Target, an Activator of Hsp90 ATPase homologue 1/2-like C-terminal domain-containing protein from Pseudomonadota: MTSPSSAFPDGHGARLDAQSIRFERLLPGPIERVWAWLADADKRARWLAGGELPRQPGQTFELHFNHAALTAETAPARYAQYDRPIVARHTLLRCEPPRVLALTWGGGAGEAPSEVLFELSEAGEQVRLVLTHTRLADRAAMLDVAGGWHAHLAVLAGKLAGQAPPPFWTTLAQAEQDYEQRL

Starting design, a 72-residue minibinder: SPSEKLLARARSREKVVEQMMKQGLIPKDEEPSPENLEEFKQELKEENDASEEEADEIVELYKELIRELREQ

Co-folded model of the target and the binder:
């Protein structure tokens, strides 16, 4: 059984090992445009989170999440804290324009952080984005991030393609059901 | 060439829309909004140095590509 990834990949994340999940999406080009949506705080706020990246790897910075800016939907009750802005701390691990961005994720309260790696490459007239989230503690931690990445990447794709943002909380809820079966 | 780069912008955008429709993320009958088309036009002018006429042509091509996609 070889990979079924044809010209239209599934879009669902895939477990790489017990602590890692990988997403792959095809996005409209050119690569410098897609890079700006990872690196520029104002653009990144429109699909993930605001906050300026620091100038050097190893430096800490804040991401400013505001899910109300992504969707007109009200968050489900179990995510009610996301009805208000949330600020989180991260460390920049790599920044190699226009291809590589890596940062820590989570890790408060004495827990070791996980790591998120974005990789961009040209795929004909499109851009391939690969997101790898590693050093997740266990399956529960993987489930905690899988739906969110799925839904946020869908918003990114919509923004880059000039489409109305997909309904974020609806997309998240369906993705979480899918990942309970897939992971 | 600039013309090929401009065509690539429309075709790559359409392919992502097709992908999103297949994933169930947008409805098959959704049309690009006038606001999104105007944003695309400005991007072509600013990022690809398209003339007003070239950008209009590429936006019209994109609209036709999306219409054809919806008819499948």
């Amino acid at each position: 059984m070889t990979s079924p990834s044809s010209a239209f990949p599934d879009g669902h994340g895939a477990r790489l090992d017990a602590q890692s999940i990988r997403f792959e999406r095809l996005l409209p080009g050119p690569i410098e445009r897609v890079w700006a949506w990872l690196a520029d705080a104002d653009k990144r706020a429109r699909w993930l989170a605001g906050g300026e990246l620091p100038r050097q790897p190893g430096q800490t910075f804040e991401l400013h999440f505001n899910h109300a800016a992504l969707t007109a939907e009200t968050a489900p009750a179990r995510y009610a804290q996301y009805d208000r802005p949330i600020v989180a701390r991260h460390t920049l691990l790599r920044c190699e324009p226009p291809r590589v961005l890596a940062l820590t994720w989570g890790g408060g309260a004495g827990e070791a952080p996980s790591e998120v790696l974005f990789e961009l490459s040209e795929a004909g007239e499109q851009v391939r984005l690969v997101l790898t989230h590693t050093r997740l503690a266990d399956r529960a931690a993987m489930l905690d991030v899988a739906g969110g990445w799925h839904a946020h990447l869908a918003v990114l794709a919509g923004k880059l393609a000039g489409q109305a943002p997909p309904p974020f909380w609806t997309t998240l809820a369906q993705a979480e059901q899918d990942y309970e079966q897939r992971l | 060439s600039p013309s090929e780069k401009l065509l690539a912008r429309a075709r790559s955008r359409e392919k992502v829309v097709e992908q999103m429709m297949k994933q169930g993320l947008i409805p098959k009958d959704e049309e690009p909004s006038p606001e999104n088309l105007e944003e695309f036009k400005q991007e072509l002018k600013e990022e690809n140095d398209a003339s007003e006429e070239e950008a209009d042509e590429i936006v019209e091509l994109y609209k036709e590509l999306i219409r054809e996609l919806r008819e499948q």

The site on the target includes a strand carrying L26, L27 and P28, a helix carrying A154, A157, G158 and A161, and the loop from G162 to P166 that follows it. The target's R33, R46 and E125 add charge. The binder lays its first helix across this surface, with further contacts from the next loop and from helices 2 and 3. All complexes here are modeled, and the binding outcomes drawn from them are predictions, not measurements. Each mutant is compared with the parent sequence, meaning the best design up to that point.

The first mutant is Q23G. The binder's Q23, late in helix 1, grazes the target's P9, D10 and G11. The predicted effect on affinity is detrimental. The mutant cannot be placed reliably on the target, so its contacts are unknown. Glycine removes the side chain and favors helices less than glutamine does, and either could matter.

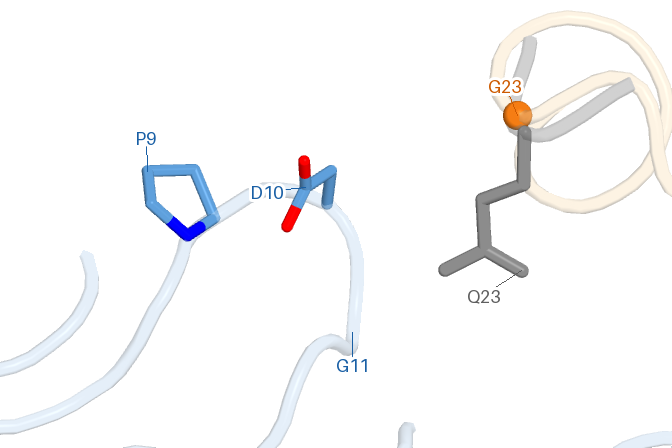
Q23G beside the target's P9, D10 and G11, with the old side chain in gray, the new one in orange and target residues in blue. The close-ups each come from a single predicted structure, whose polar contacts are dashed; the discussion ignores those that don't recur across predictions.

R67E reverses a charge in the binder's helix 3, where R67 makes no lasting contact with the target. Given this change, the binder will likely bind about as well as before. E67 also stays clear of the target, which probably explains why its charge matters so little. The parent keeps R67.

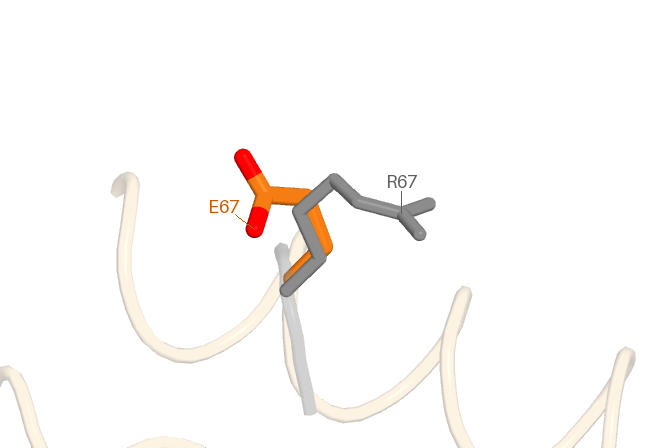
R67E, with no target residue near enough to be drawn.

E18P falls within helix 1, at a glutamate that only brushes the target's F8. This binder is predicted to bind far more weakly than the parent sequence. No dependable binding mode emerges. Proline lacks the backbone NH that a helix needs for hydrogen bonding, so it plausibly distorts the helix that carries much of the interface.

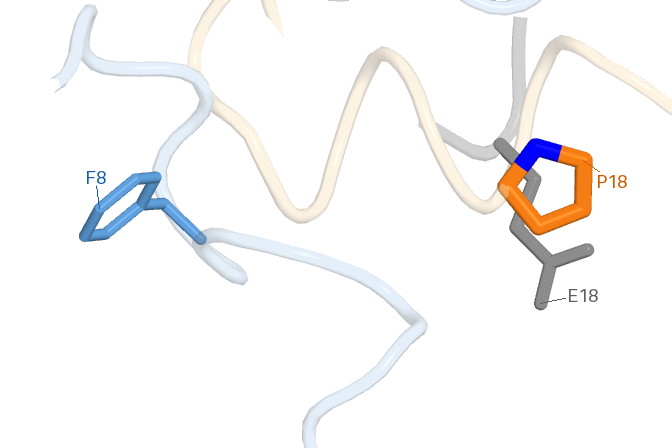
E18P near the target's F8.

R13K exchanges one basic residue for another in helix 1. The binder's R13 rests against the target's A161 and hydrogen bonds to its backbone, while lying near the like charge of the target's R33. Following this change, predicted binding is greatly enhanced. K13 fits against both P28 and A161, and its hydrogen bond goes to the backbone of L160. Elsewhere, the binder's R11, S12 and N36 gain contact with the target's E125, P28 and Q163, respectively. The positive charge is still near R33, so the likely benefit is fit: the slimmer lysine may let the helix settle more closely. R13K joins the parent sequence.

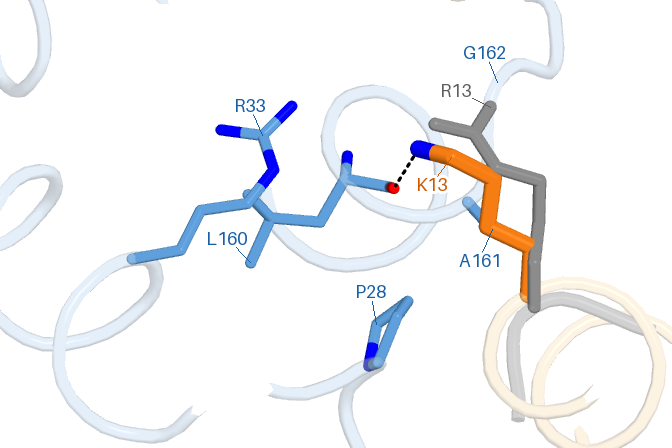
R13K among the target's P28, R33, L160, A161 and G162.

Y62F removes a hydroxyl from helix 3. The binder's Y62 hydrogen bonds to the target's Q163 and to the backbone of A161 and G162. Should the binder carry this change, its affinity is expected to fall. F62 only skims those residues, and the contacts of helix 1 around the target's E125 shift. The hydroxyl appears to be what ties this ring to the end of the target helix, so Y62 stays.

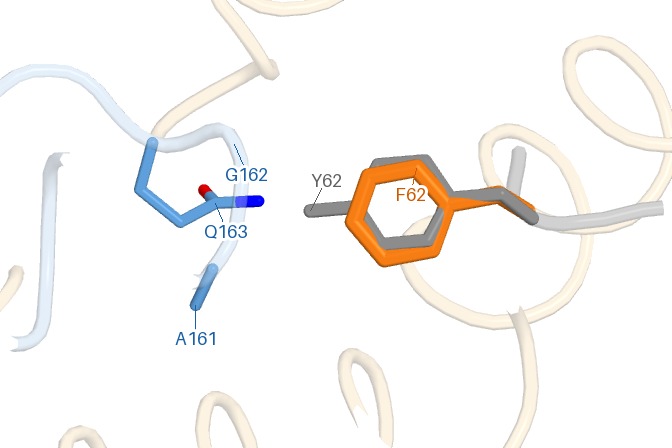
Y62F next to the target's A161, G162 and Q163.

I66L lies one turn further along helix 3, where I66 has slight contact with the target's Q163. The computed effect on affinity is unfavorable. L66 touches Q163 just as lightly, but the binder's Y62 loses its hydrogen bond to the backbone of G162. The altered branching may nudge the tyrosine, though the contacts at position 66 do not themselves explain the result.

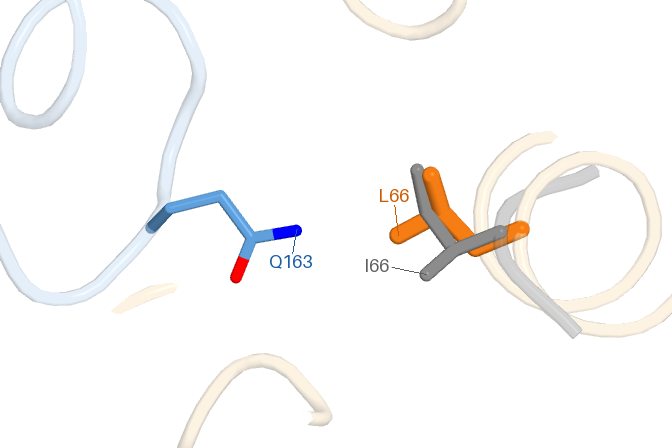
I66L near the target's Q163.

V16I adds one carbon in the middle of helix 1, where V16 nestles against the target's L26, L27, P28 and A161. With isoleucine here, the binder will likely bind much worse. The model finds no trustworthy placement for it. Valine seems to fill this hydrophobic space already, so even a slightly larger side chain could hold the helix off the surface.

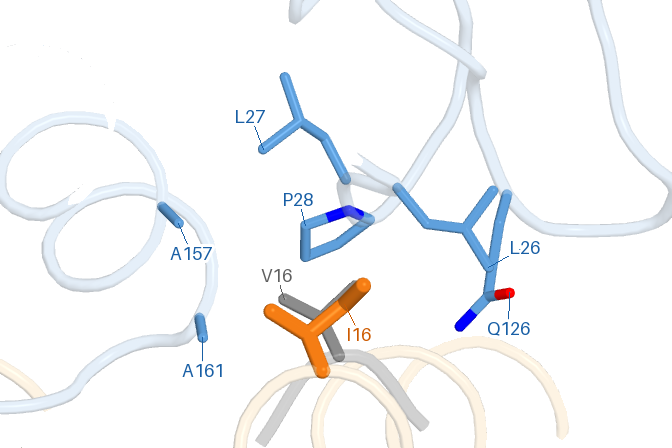
V16I surrounded by the target's L26, L27, P28, Q126, A157 and A161.

R9Y replaces a helix 1 arginine that lies against the target's P30, close to the positive R33. This mutant is modeled as binding far more weakly than the parent sequence. Y9 looks well placed, contacting G29, P30 and R33 and hydrogen bonding to R33. However, the binder's R11 loses its salt bridge and packing with the target's E125. The rigid ring may shift the helix, so that relieving a local repulsion comes at a greater cost nearby.

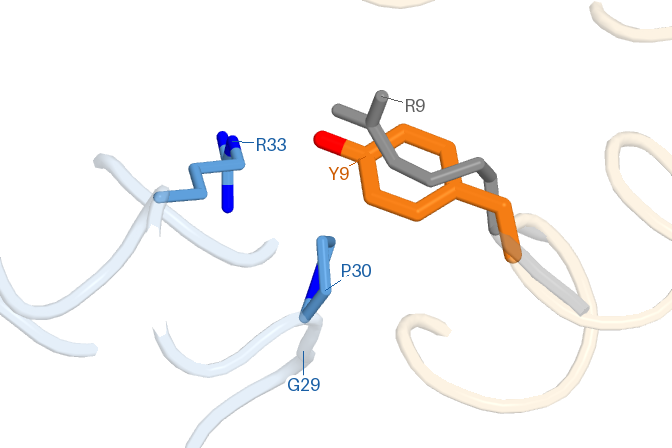
R9Y beside the target's G29, P30 and R33.

R11Y alters the helix 1 arginine that leans on the target's E125 and forms a salt bridge with it. After this change, predicted binding is sharply reduced. Y11 has no persistent contact with the target, and the binder's N36 loses its contacts with Q163 and A164. A neutral ring cannot supply the charge pairing of a long, flexible arginine, which is the probable reason. R11 is retained.

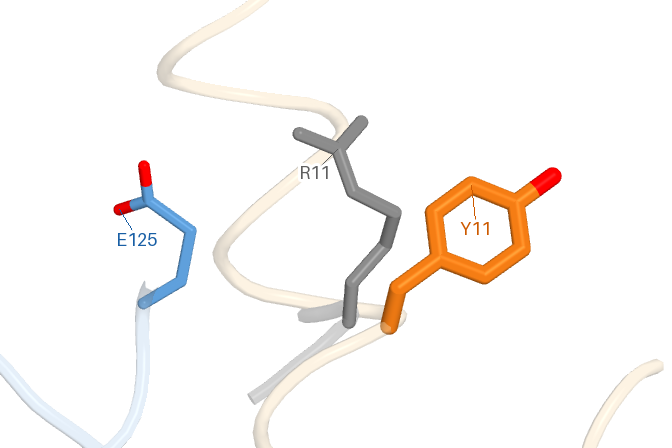
R11Y and the target's E125.

L25I+E39L combines two changes. The binder's L25, in the loop after helix 1, sits on the target's A154, and E39 in helix 2 forms a salt bridge with the target's R46. Should the binder carry both, its affinity is predicted to drop. I25 keeps A154 and also reaches the target's G11 and R25, while L39 gives up the salt bridge and meets the target's W37. The binder's A8 and R11 lose their packing with E125, as S12 and V16 gain contacts with Q126. The lost salt bridge or the shifted helix could be responsible, but neither change is tested alone.

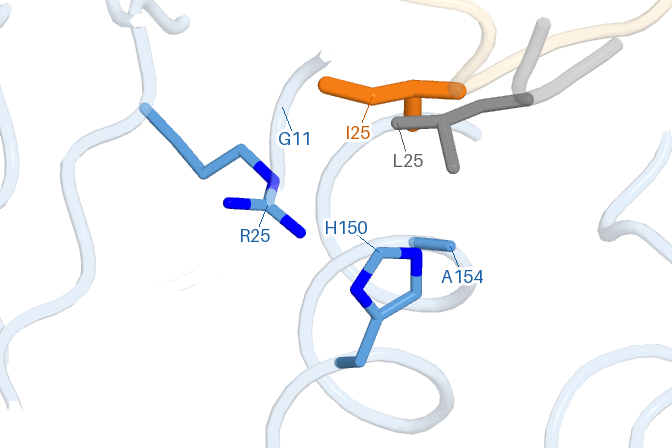
L25I with the target's G11, R25, H150 and A154.

V17T+M20D makes two positions in helix 1 more polar. V17 contacts the target's Q163, and M20 lies over the target's A157 and G158. The expected effect on affinity is strongly detrimental. The mutant has no well-defined position on the target. Alanine and glycine leave a flat patch that suits methionine and offers no positive partner for aspartate. Burying that charge is a plausible cause, although threonine may contribute too.

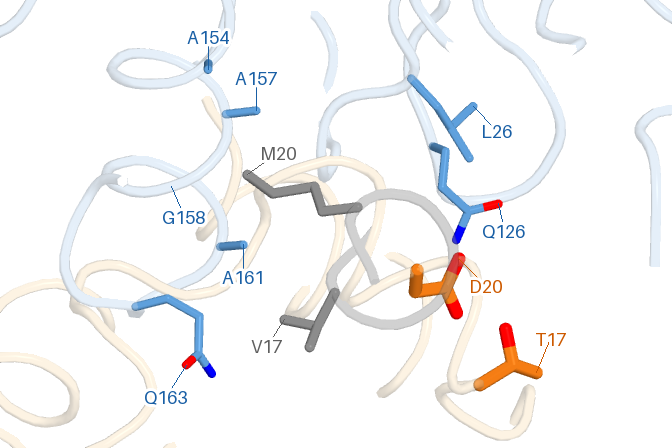
V17T+M20D laid onto the parent's pose, with the target's L26, Q126, A154, A157, G158, A161 and Q163.

E30Q+N36G involves the binder's loop and helix 2. E30 makes only glancing contact with the target's Q163 and A164, while N36 lies against G162 and Q163 and hydrogen bonds to the backbone of A164. Given this pair, the binder will likely bind the target better. Q30 hydrogen bonds to Q163 and to the backbone of A164, and G36 just grazes G162. The binder's S33 gains a backbone-to-backbone hydrogen bond with G162, I26 reaches P166, and Q23 bonds to the backbone of P9. Meanwhile, V16 loses contact with A161, and Y62 loses its bond to G162. Glutamine can donate hydrogen bonds that glutamate cannot, and glycine may make room for the two loops to approach, but their contributions cannot be separated. Both changes enter the parent sequence.

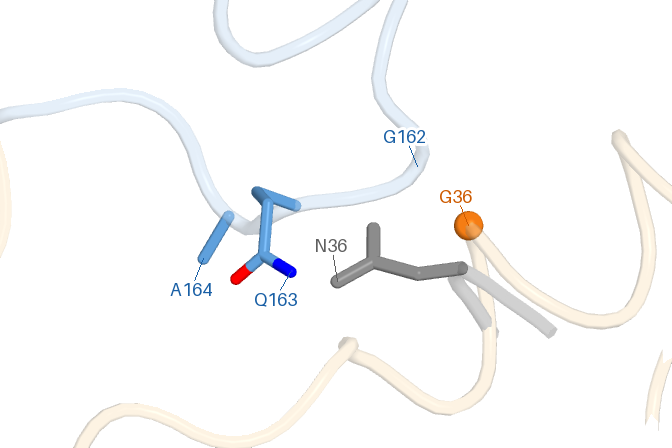
N36G next to the target's G162, Q163 and A164.

R11H+Q30R changes the binder's R11, which pairs with the target's E125, and Q30, which hydrogen bonds to Q163 and A164. This binder is computed to bind much more weakly than the parent sequence. Its docking is too uncertain to read contacts from. Histidine is shorter than arginine and mostly neutral, so a weakened E125 pairing would fit the R11Y result. Arginine may also be too long for position 30, and either change could account for the loss.

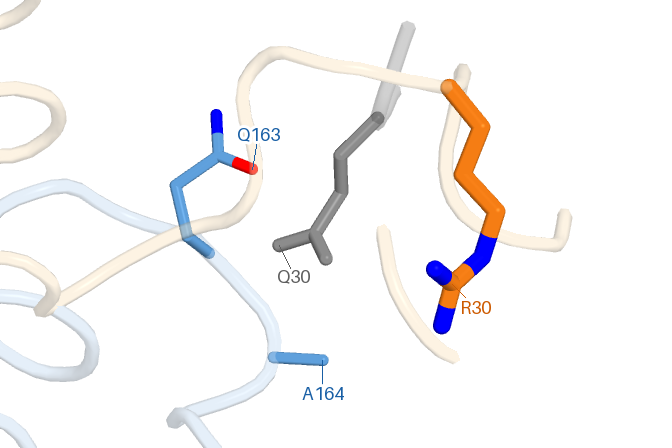
Q30R laid onto the parent's pose, beside the target's Q163 and A164.

E43S shortens a helix 2 glutamate that lies along the target's R33 and forms a salt bridge with it. Following this change, modeled binding is reduced. S43 hardly reaches R33. Serine has neither the length nor the charge of glutamate, and either loss could explain the outcome.

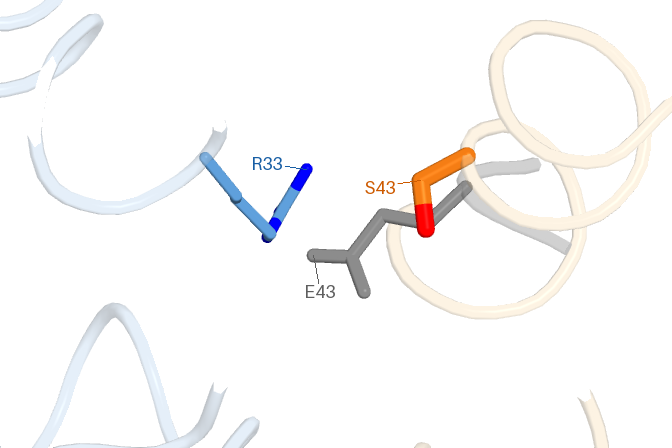
E43S near the target's R33.

E43M puts a long, neutral side chain in place of that same partner of the target's R33. Should the binder carry it, its affinity is expected to decline. M43 still lies against R33 but cannot form the salt bridge, and the binder's R11 also loses its bridge to E125. Taken with the serine mutant, this suggests that length is not enough and the negative charge matters. E43 stays.

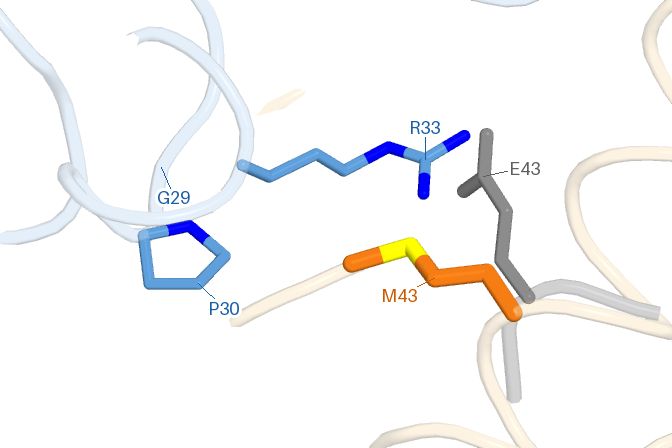
E43M with the target's G29, P30 and R33.

E4D+E43K shortens the binder's E4, which sits in helix 1 near the like charge of the target's E125, and reverses the charge of E43, the partner of the target's R33. The predicted effect on affinity is severely detrimental. No convincing complex is obtained. Lysine facing R33 would turn attraction into repulsion, in keeping with the other mutants at position 43, though a contribution from E4D cannot be excluded.

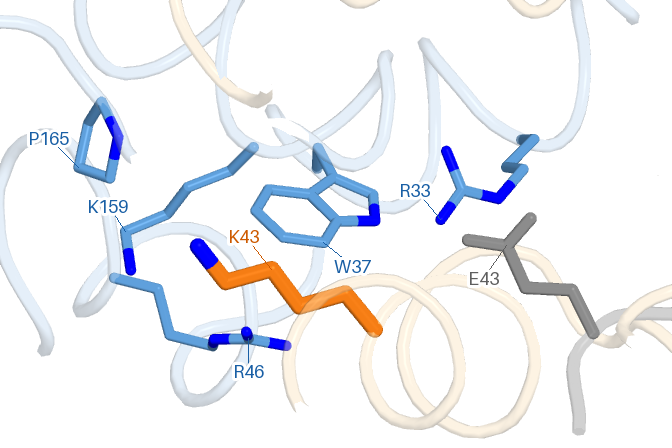
E43K laid onto the parent's pose, with the target's R33, W37, R46, K159 and P165.

The best design overall is R13K+E30Q+N36G. It is predicted to bind far better than the starting design, and its interface is modeled with confidence.

Final sequence: SPSEKLLARARSKEKVVEQMMKQGLIPKDQEPSPEGLEEFKQELKEENDASEEEADEIVELYKELIRELREQ

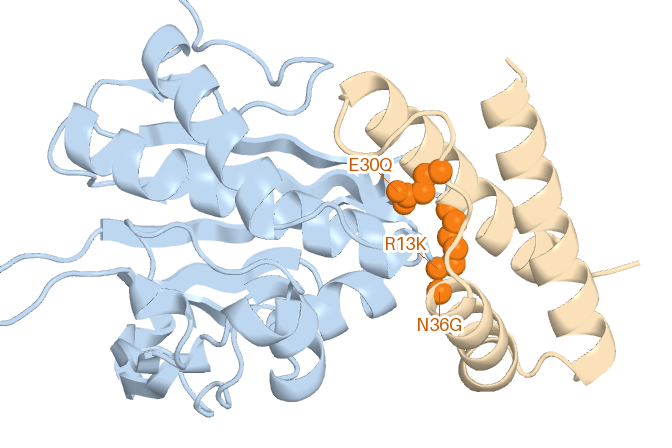
The final complex, with the target in pale blue, the binder in pale orange and the side chains that differ from the start as orange spheres.

Against this target, the predictions favor an unbroken first helix with a closely fitted core. That means valine at binder position 16 against the target's L26, L27 and P28, and lysine at 13 between the target's P28 and A161. The best design also keeps hydrophobic V17, M20 and L25 along the target helix and its following loop, though these are only tested in paired changes.

Around that core, the predictions favor complementary charges: arginine at 11 for the target's E125, and glutamate at 43 for the target's R33. The binder's E47 also pairs with R33, and its E39 with R46. The target's A161 to A164 stretch is best met by hydrogen bonding groups, from tyrosine at 62 and from glutamine at 30 in combination with glycine at 36. The binder's R9, Q23 and I66 are each preferred to the alternative tried, while position 67 accepts either charge.

The predictions disfavor proline or glycine at the helix 1 positions tested, extra bulk at 16, tyrosine at 9 or 11, and loss of the hydroxyl at 62 or the negative charge at 43. Aspartate at 20 and lysine at 43 are also suspect. Added local contacts are no guarantee of better predicted binding, particularly when they come with the loss of an existing salt bridge.